The starting design was a 68-residue minibinder with three helices, set against a glucagon receptor-like protein from birds (Neognathae), possibly just one domain of it. All structures and binding effects described here came from computation rather than measurement.

Target sequence: MGRPPLLSRVLRGTEDRSAQATLLAWHQYRLTCEQHLRLAPPSPGPVCNRSFDLYACWGDGTPNSTVTVPCPSYLPWHHRVQGGVVVRRCGPDGRWETDESGRTWQDNSQCEDTAPGQPLQ

Starting design: QKKKSFFSKKSKEEIEELKKIVEEILENMKDPEDVEEFRELLEDSLEQGDFNLELVLQAFVRAWQKSQ

Structure prediction before any mutation:
Amino acid sequence: MGRPPLLSRVLRGTEDRSAQATLLAWHQYRLTCEQHLRLAPPSPGPVCNRSFDLYACWGDGTPNSTVTVPCPSYLPWHHRVQGGVVVRRCGPDGRWETDESGRTWQDNSQCEDTAPGQPLQ
Amino acid sequence: QKKKSFFSKKSKEEIEELKKIVEEILENMKDPEDVEEFRELLEDSLEQGDFNLELVLQAFVRAWQKSQ
Repeated sequence: MGRPPLLSRVLRGTEDRSAQATLLAWHQYRLTCEQHLRLAPPSPGPVCNRSFDLYACWGDGTPNSTVTVPCPSYLPWHHRVQGGVVVRRCGPDGRWETDESGRTWQDNSQCEDTAPGQPLQ
Repeated sequence: QKKKSFFSKKSKEEIEELKKIVEEILENMKDPEDVEEFRELLEDSLEQGDFNLELVLQAFVRAWQKSQ
């Protein structure tokens, strides 16, 4: 049986990003997000407002919808969650829905690290 | 699986411990300008107990632990 070269498998995501690389990626993610949000045109009607919330980059949300964004690319294990999303709900009044504590509800469970080792929870 | 309940917010003691670990890690990094900006974010956000900051800090600590 043929097998792919070892280097190709390593490059395809058998290694997590180091702590220093994670910090640099987070800074780049933040700068890119803030620039995109600043330059995006204003929405013509009520929307759930765009923001960088320290974790993920949200564009304007359509009222009465489920809104998703990809798992943040700066996560050290991003190669394991490339198909996952962070989820929010935008209410019919153009306000992000909140949990019982009054904080914006979000579901980041698809972006948690599930590889051997410790889950984030 | 949602972690958003009355009990998802960390105590101030737990967040302070996480901050201490992150600051220790940051001291071992070579780019002081990027490190200092992140440290300032920690200080500004610690008092508010921001859950999203906690997610970012835990990812950073996880990356550090795996590289040990």

The binder's second and third helices lay across the target's Leu23, Trp26 and His27 and reached its loop residues Tyr55 and Trp77. Binder Asn52 hydrogen-bonded to target Asp53 and Gln106, while binder Arg62 formed a salt bridge with target Asp113. This design was the first lead, and each variant was made by editing the current lead.

## Variant 1

The edits were p.Gly49Leu and p.Leu55Phe. Gly49, in a loop, had grazed target Arg103, and Leu55, in helix 3, had rested against target Tyr55. The predicted effect was strongly negative, and no reliable binding pose emerged. Either larger side chain might have disturbed the fit.

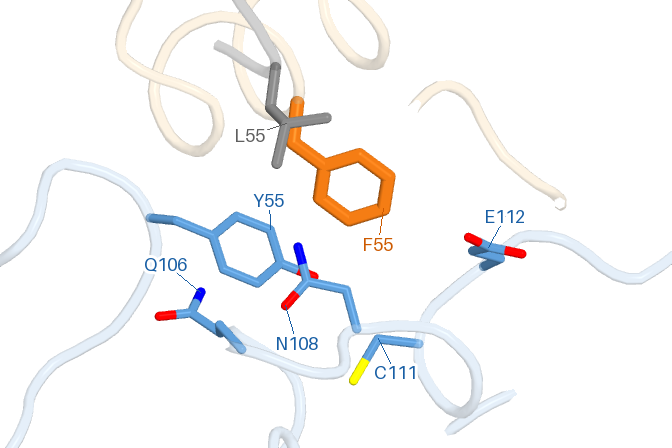
The p.Leu55Phe edit, with the old side chain gray, the new one orange and target residues, including Tyr55 and Gln106, blue. The close-ups each come from a single predicted structure, whose polar contacts are dashed; some don't hold up in repeat predictions, and the text doesn't count them.

## Variant 2

In helix 3, p.Phe60Tyr added a hydroxyl to a ring that lay against target Leu23. The predicted effect was negative. The binder could not be placed confidently, perhaps because a polar group is costly to bury beside leucine.

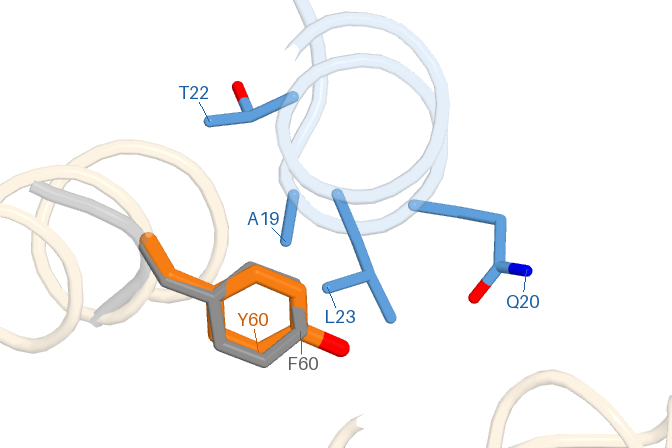
The p.Phe60Tyr edit near target Ala19, Gln20, Thr22 and Leu23.

## Variant 3

Leu26, in helix 1, had only brushed target Leu23 before p.Leu26Arg. This edit had a negative predicted effect. The arginine found no lasting partner, and binder Phe38 lost contact with target Trp26, suggesting that the leucine had helped position neighboring interface residues.

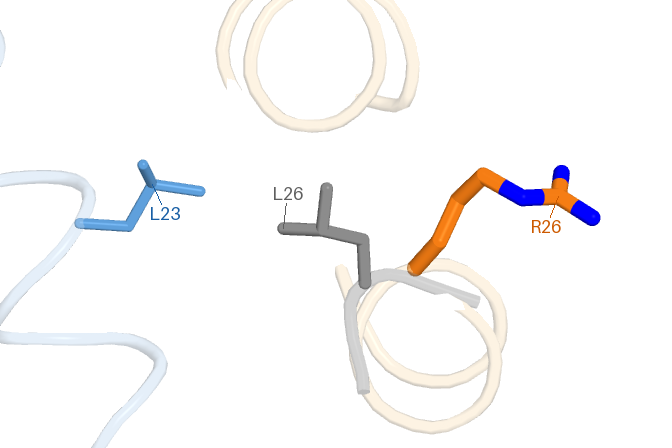
The p.Leu26Arg edit beside target Leu23.

## Variant 4

The edit p.Lys4Arg changed a residue in the N-terminal loop that skimmed target Glu100 and Trp105. The predicted effect was neutral, and the lysine stayed. Arginine made no stable contact, so exchanging one positive side chain for another probably mattered little here.

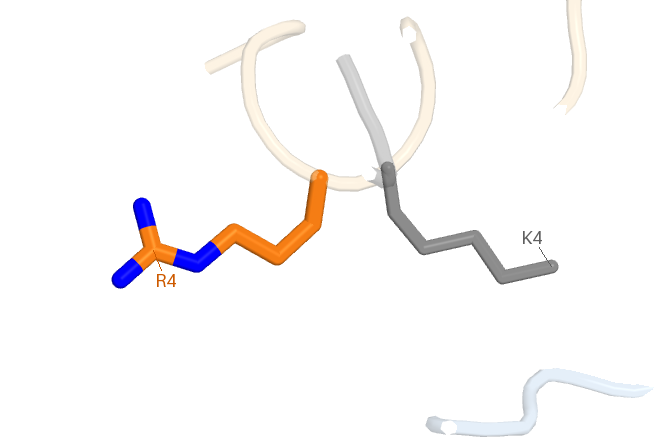
The p.Lys4Arg edit, with the old binder superimposed on the new pose.

## Variant 5

With p.Leu41Gly, helix 2 lost a side chain that had leaned on target Trp26. The predicted effect came out negative. Glycine held no steady contact and the binder shifted, plausibly because glycine offers little hydrophobic surface and tends to loosen helices.

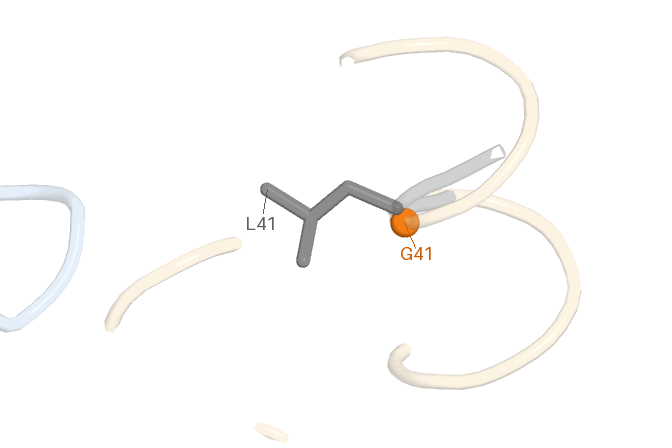
The p.Leu41Gly edit, with the old binder superimposed on the new pose.

## Variant 6

Here p.Phe7Gly was paired with p.Leu53Tyr. Loop residue Phe7 had no regular target partner, while Leu53, in helix 3, lightly touched target Leu54. The predicted effect was positive, and this variant became the current lead.

Gly7 remained unengaged, Tyr53 still only grazed target Leu54, and binder Trp64 eased away from target Ala19. These contacts did not explain the gain, and neither edit could be credited alone.

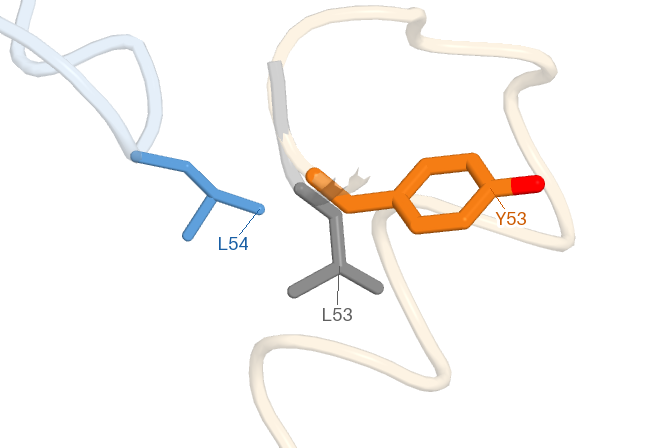
The p.Leu53Tyr edit beside target Leu54.

## Variant 7

The edits p.Phe38Ile and p.Arg62Glu affected different helices. Phe38 had nestled against target Leu23 and Trp26, and Arg62 had lain on target Trp77 while pairing with Asp113. Together they had a strongly negative predicted effect, leaving no dependable pose. Glutamate would be expected to repel the target's aspartate, though losing the aromatic ring may also have mattered.

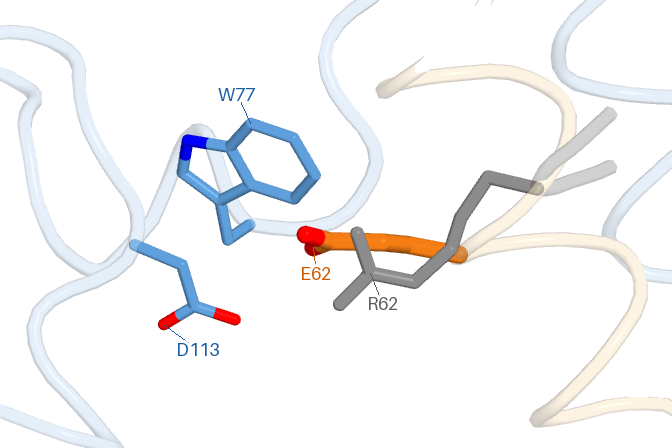
The p.Arg62Glu edit near target Trp77 and Asp113.

## Variant 8

Next, p.Tyr53Glu replaced the tyrosine that skirted target Leu54. The predicted effect was negative, even though Glu53 made fuller contact with that leucine. A carboxylate probably suited this hydrophobic neighbor poorly, so closer contact need not mean better chemistry.

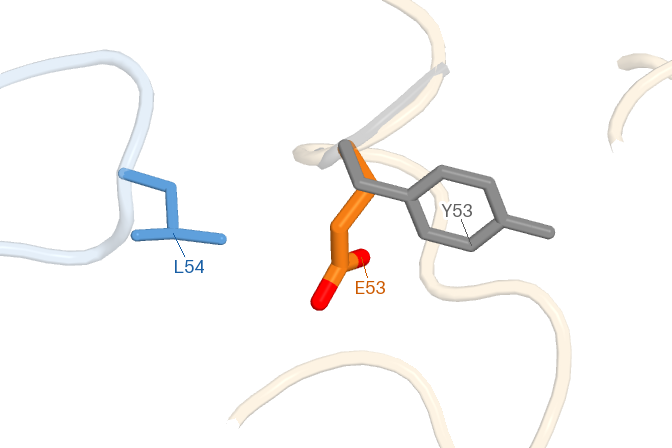
The p.Tyr53Glu edit beside target Leu54.

## Variant 9

This variant combined p.Phe6Leu, p.Phe38Ile and p.Asn52Thr. Phe6 had brushed target Asp99 and Trp105, Phe38 had covered target Leu23 and Trp26, and Asn52 had hydrogen-bonded to target Asp53 and Gln106 beside Tyr55. A large negative effect was predicted, with no trustworthy pose. Threonine may have been too short to replace the amide's bonds, and isoleucine at 38 was again a suspect.

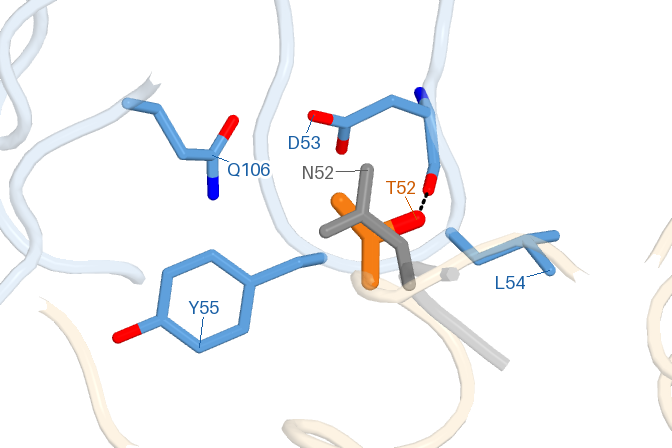
The p.Asn52Thr edit among target Asp53, Leu54, Tyr55 and Gln106.

## Variant 10

Helix 2 received p.Glu37Phe, p.Phe38His and p.Leu42Met. Glu37 had touched target His27 and formed a salt bridge with Arg30, Phe38 had met target Leu23 and Trp26, and Leu42 had grazed target Leu54. The predicted effect was negative.

Phe37 settled against target Trp26 and Arg30, His38 kept its predecessor's partners, and Met42 had no stable contact. Other contacts rearranged, with binder Met29 leaving target Ala19 and Gln20. The new packing apparently did not offset a lost salt bridge and a more polar ring at 38.

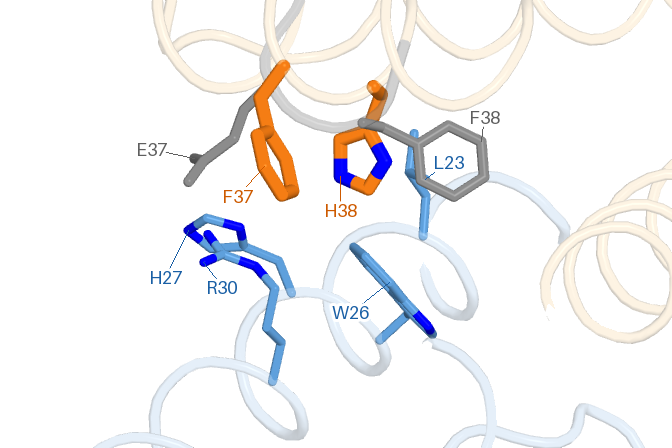
The p.Phe38His and p.Glu37Phe edits near target Leu23, Trp26, His27 and Arg30.

## Variant 11

The edit p.Val35Leu enlarged a helix 2 residue at the fringe of target Leu23. Its predicted effect was negative. Leu35 made no lasting contact, and binder Leu41 parted from target Arg30, although binder Tyr53 and Trp64 gained packing. The extra bulk may have nudged the helices.

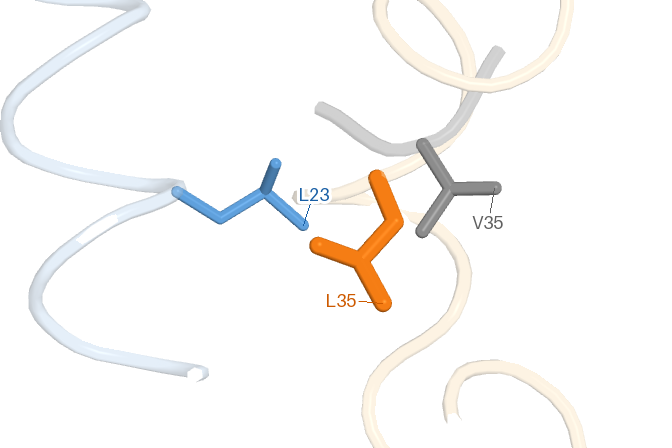
The p.Val35Leu edit beside target Leu23.

## Variant 12

Two loop edits came together, p.Met29Val and p.Gly49Glu. Met29 had spanned target Ala19, Gln20 and Leu23, while Gly49 just reached target Arg103. The predicted effect was strongly negative. Val29 missed target Ala19, Glu49 found no steady partner, and helix 2 lost contacts with target His27 and Arg30. Valine's shorter reach was a plausible cause, though it was not tested alone.

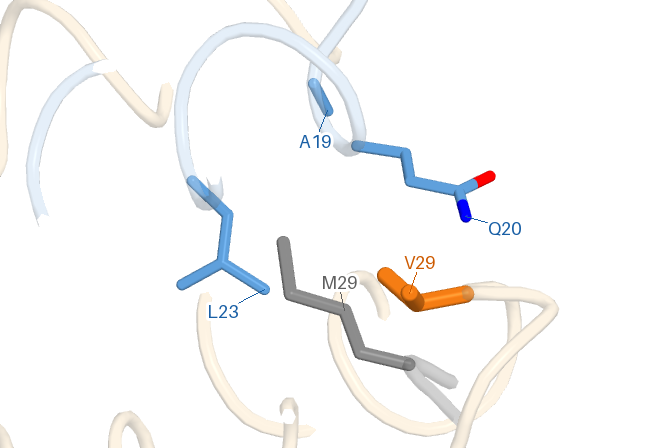
The p.Met29Val edit near target Ala19, Gln20 and Leu23.

## Variant 13

On its own, p.Phe38Tyr put a hydroxyl on the ring seated against target Leu23 and Trp26. The predicted effect was sharply negative, and the binder's placement became uncertain. This hydrophobic site seemed to lack either room or a partner for the hydroxyl.

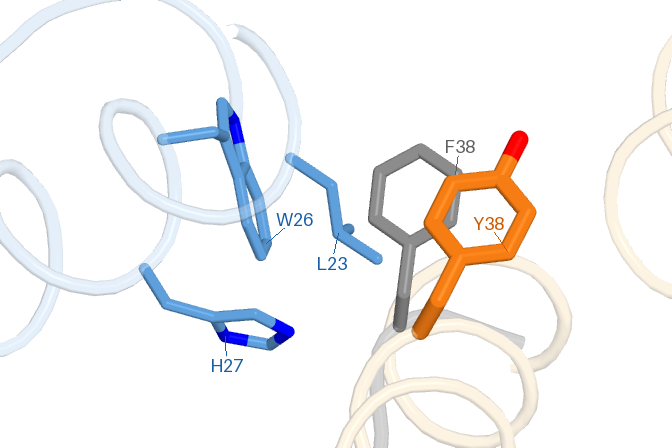
The p.Phe38Tyr edit, overlaid on the earlier pose, with target Leu23, Trp26 and His27.

## Variant 14

The edits were p.Ile25Val, p.Glu37Asp and p.Phe60Tyr. Ile25 had skimmed target Ala19, Glu37 had engaged target His27 and Arg30, and Phe60 had pressed on target Thr22 and Leu23. Their joint predicted effect was strongly negative, with no reliable pose. Tyrosine at 60 had already been unfavorable alone, and the shorter acid at 37 may have strained the salt bridge.

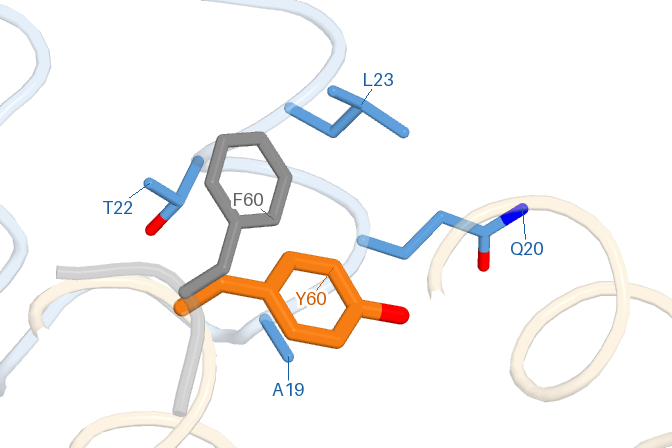
The p.Phe60Tyr edit with target Ala19, Gln20, Thr22 and Leu23.

## Variant 15

With p.Gly49Lys, a long basic side chain replaced the loop glycine that grazed target Arg103. A positive effect was predicted, making this the current lead.

Lys49 itself still hardly touched that arginine. However, binder Phe51 exchanged packing against it for a backbone hydrogen bond, and binder Asn52 gained bonds to target Arg103 and the backbone of Asp53. Lysine probably favored a loop shape that aligned these groups. Leucine and glutamate had been tried here only alongside other edits, so the role of charge remained open.

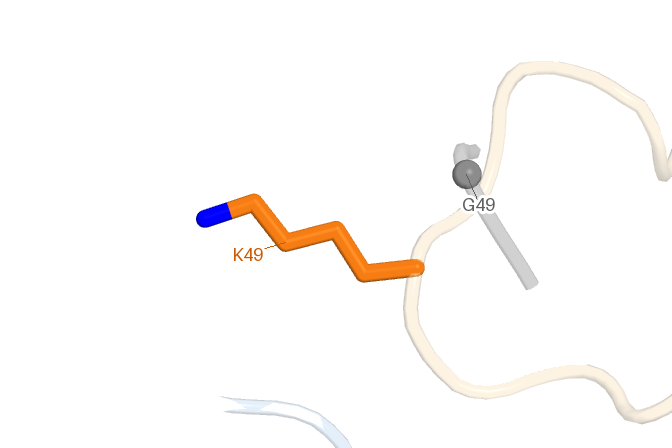
The p.Gly49Lys edit in close-up.

## Variant 16

Near the end of helix 3, p.Trp64Phe shrank a ring in marginal contact with target Ala19. The predicted effect was strongly negative. Phe64 touched the alanine just as lightly, but the newly gained hydrogen bonds of binder Phe51 and Asn52 vanished. Tryptophan may have supported the binder's overall shape, since the local contact did not explain the loss.

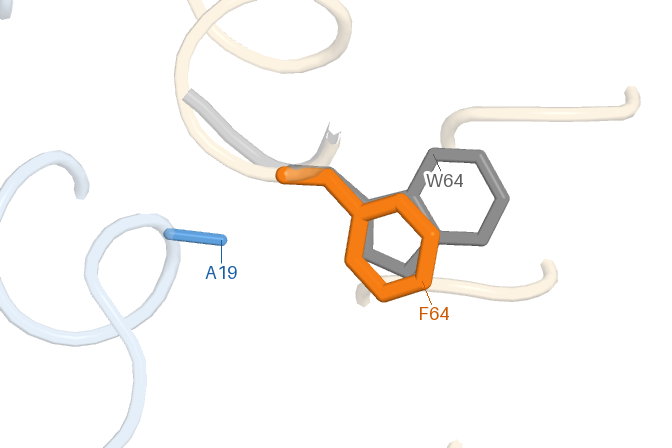
The p.Trp64Phe edit beside target Ala19, with the old binder superimposed on the new pose.

## Variant 17

This variant carried p.Ser8Ala, p.Asp31Asn and p.Arg62Lys. Ser8 had brushed target Asn108 and Glu112, Asp31 had grazed target Gln20, and Arg62 had held target Trp77 and Asp113. The prediction was for a large negative effect. Ala8 and Asn31 made no stable contacts, and binder Lys30 lost a backbone bond to target Gln20. Lys62 stayed on target Trp77 without the salt bridge, suggesting that positive charge alone could not replace arginine's reach and geometry.

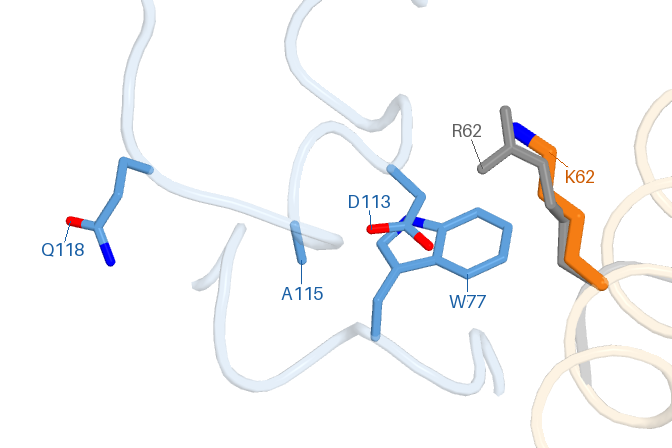
The p.Arg62Lys edit with target residues including Trp77 and Asp113.

## Variant 18

Here p.Glu37Met accompanied p.Tyr53Ile. Glu37 had rested on target His27 and paired with Arg30, while Tyr53 lay at the edge of target Leu54. The predicted effect was strongly negative, and no convincing pose remained. Methionine cannot form a salt bridge, which offered one explanation, though the branched isoleucine could have contributed.

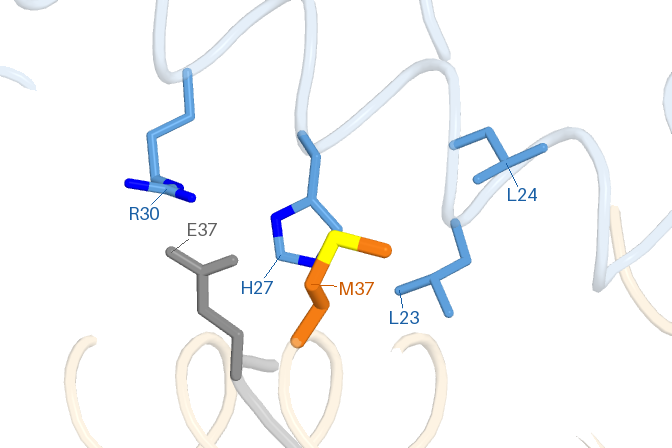
The p.Glu37Met edit, overlaid on the earlier pose, with target Leu23, Leu24, His27 and Arg30.

## Variant 19

The edits were p.Phe6Gln, p.Gln48Thr and p.Phe60Leu. Phe6 had lain against target Trp105, Gln48 had no regular partner, and Phe60 had covered target Thr22 and Leu23. The predicted effect was positive, and all three entered the current lead.

Gln6 formed backbone-to-backbone hydrogen bonds with target Gln106 and Asn108 and packed against Asp107. Nearby, binder Lys4 and Ser5 gained contacts with target Glu100 and Asp99, respectively. Thr48 stayed unengaged and Leu60 kept both partners, while binder Val56 left target Leu54. Closer pairing of the N-terminal loop with the target probably helped, but no single edit was isolated.

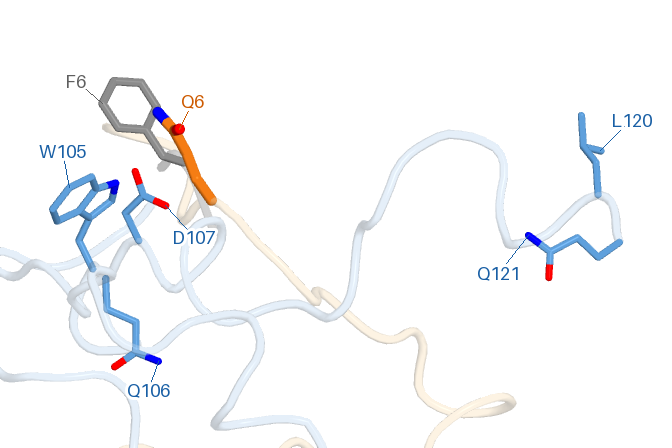
The p.Phe6Gln edit with target residues including Trp105, Gln106 and Asp107.

## The resulting design

Variant 19 was the best overall, with a strongly positive predicted effect relative to the start. It carried p.Phe6Gln, p.Phe7Gly, p.Gln48Thr, p.Gly49Lys, p.Leu53Tyr and p.Phe60Leu.

Final design: QKKKSQGSKKSKEEIEELKKIVEEILENMKDPEDVEEFRELLEDSLETKDFNYELVLQALVRAWQKSQ

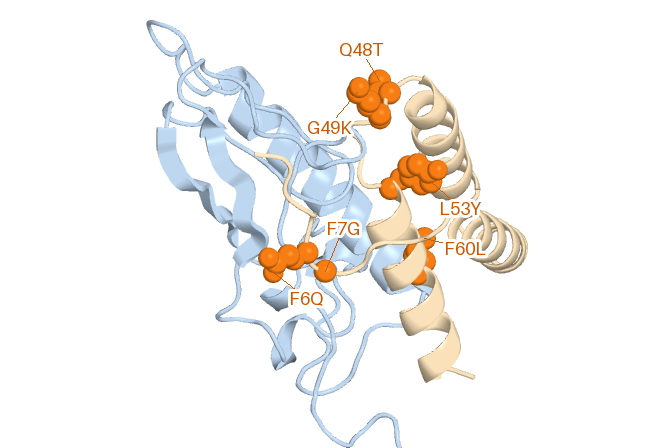
The final complex, with the target pale blue, the binder pale orange and side chains that differ from the start as orange spheres.

## What the predictions favored

Against the target helix bearing Leu23 and Trp26, the predictions favored nonpolar binder side chains: methionine at 29, phenylalanine at 38, leucine at 41, and leucine or phenylalanine at 60. Around that patch they favored binder Glu37 facing target Arg30, and binder Arg62 facing target Trp77 and Asp113. The target's loops were best met with hydrogen bonds from binder Asn52, the backbone near Lys49 and the N-terminal stretch around Gln6.

In the binder, the predictions argued against tyrosine at 38 or 60, glycine at 41 and glutamate at 53. Less directly, through combined edits, they argued against giving up either salt bridge. They also favored keeping Leu26, Val35 and Trp64, which scarcely touched the target but may have held the binding surface in shape.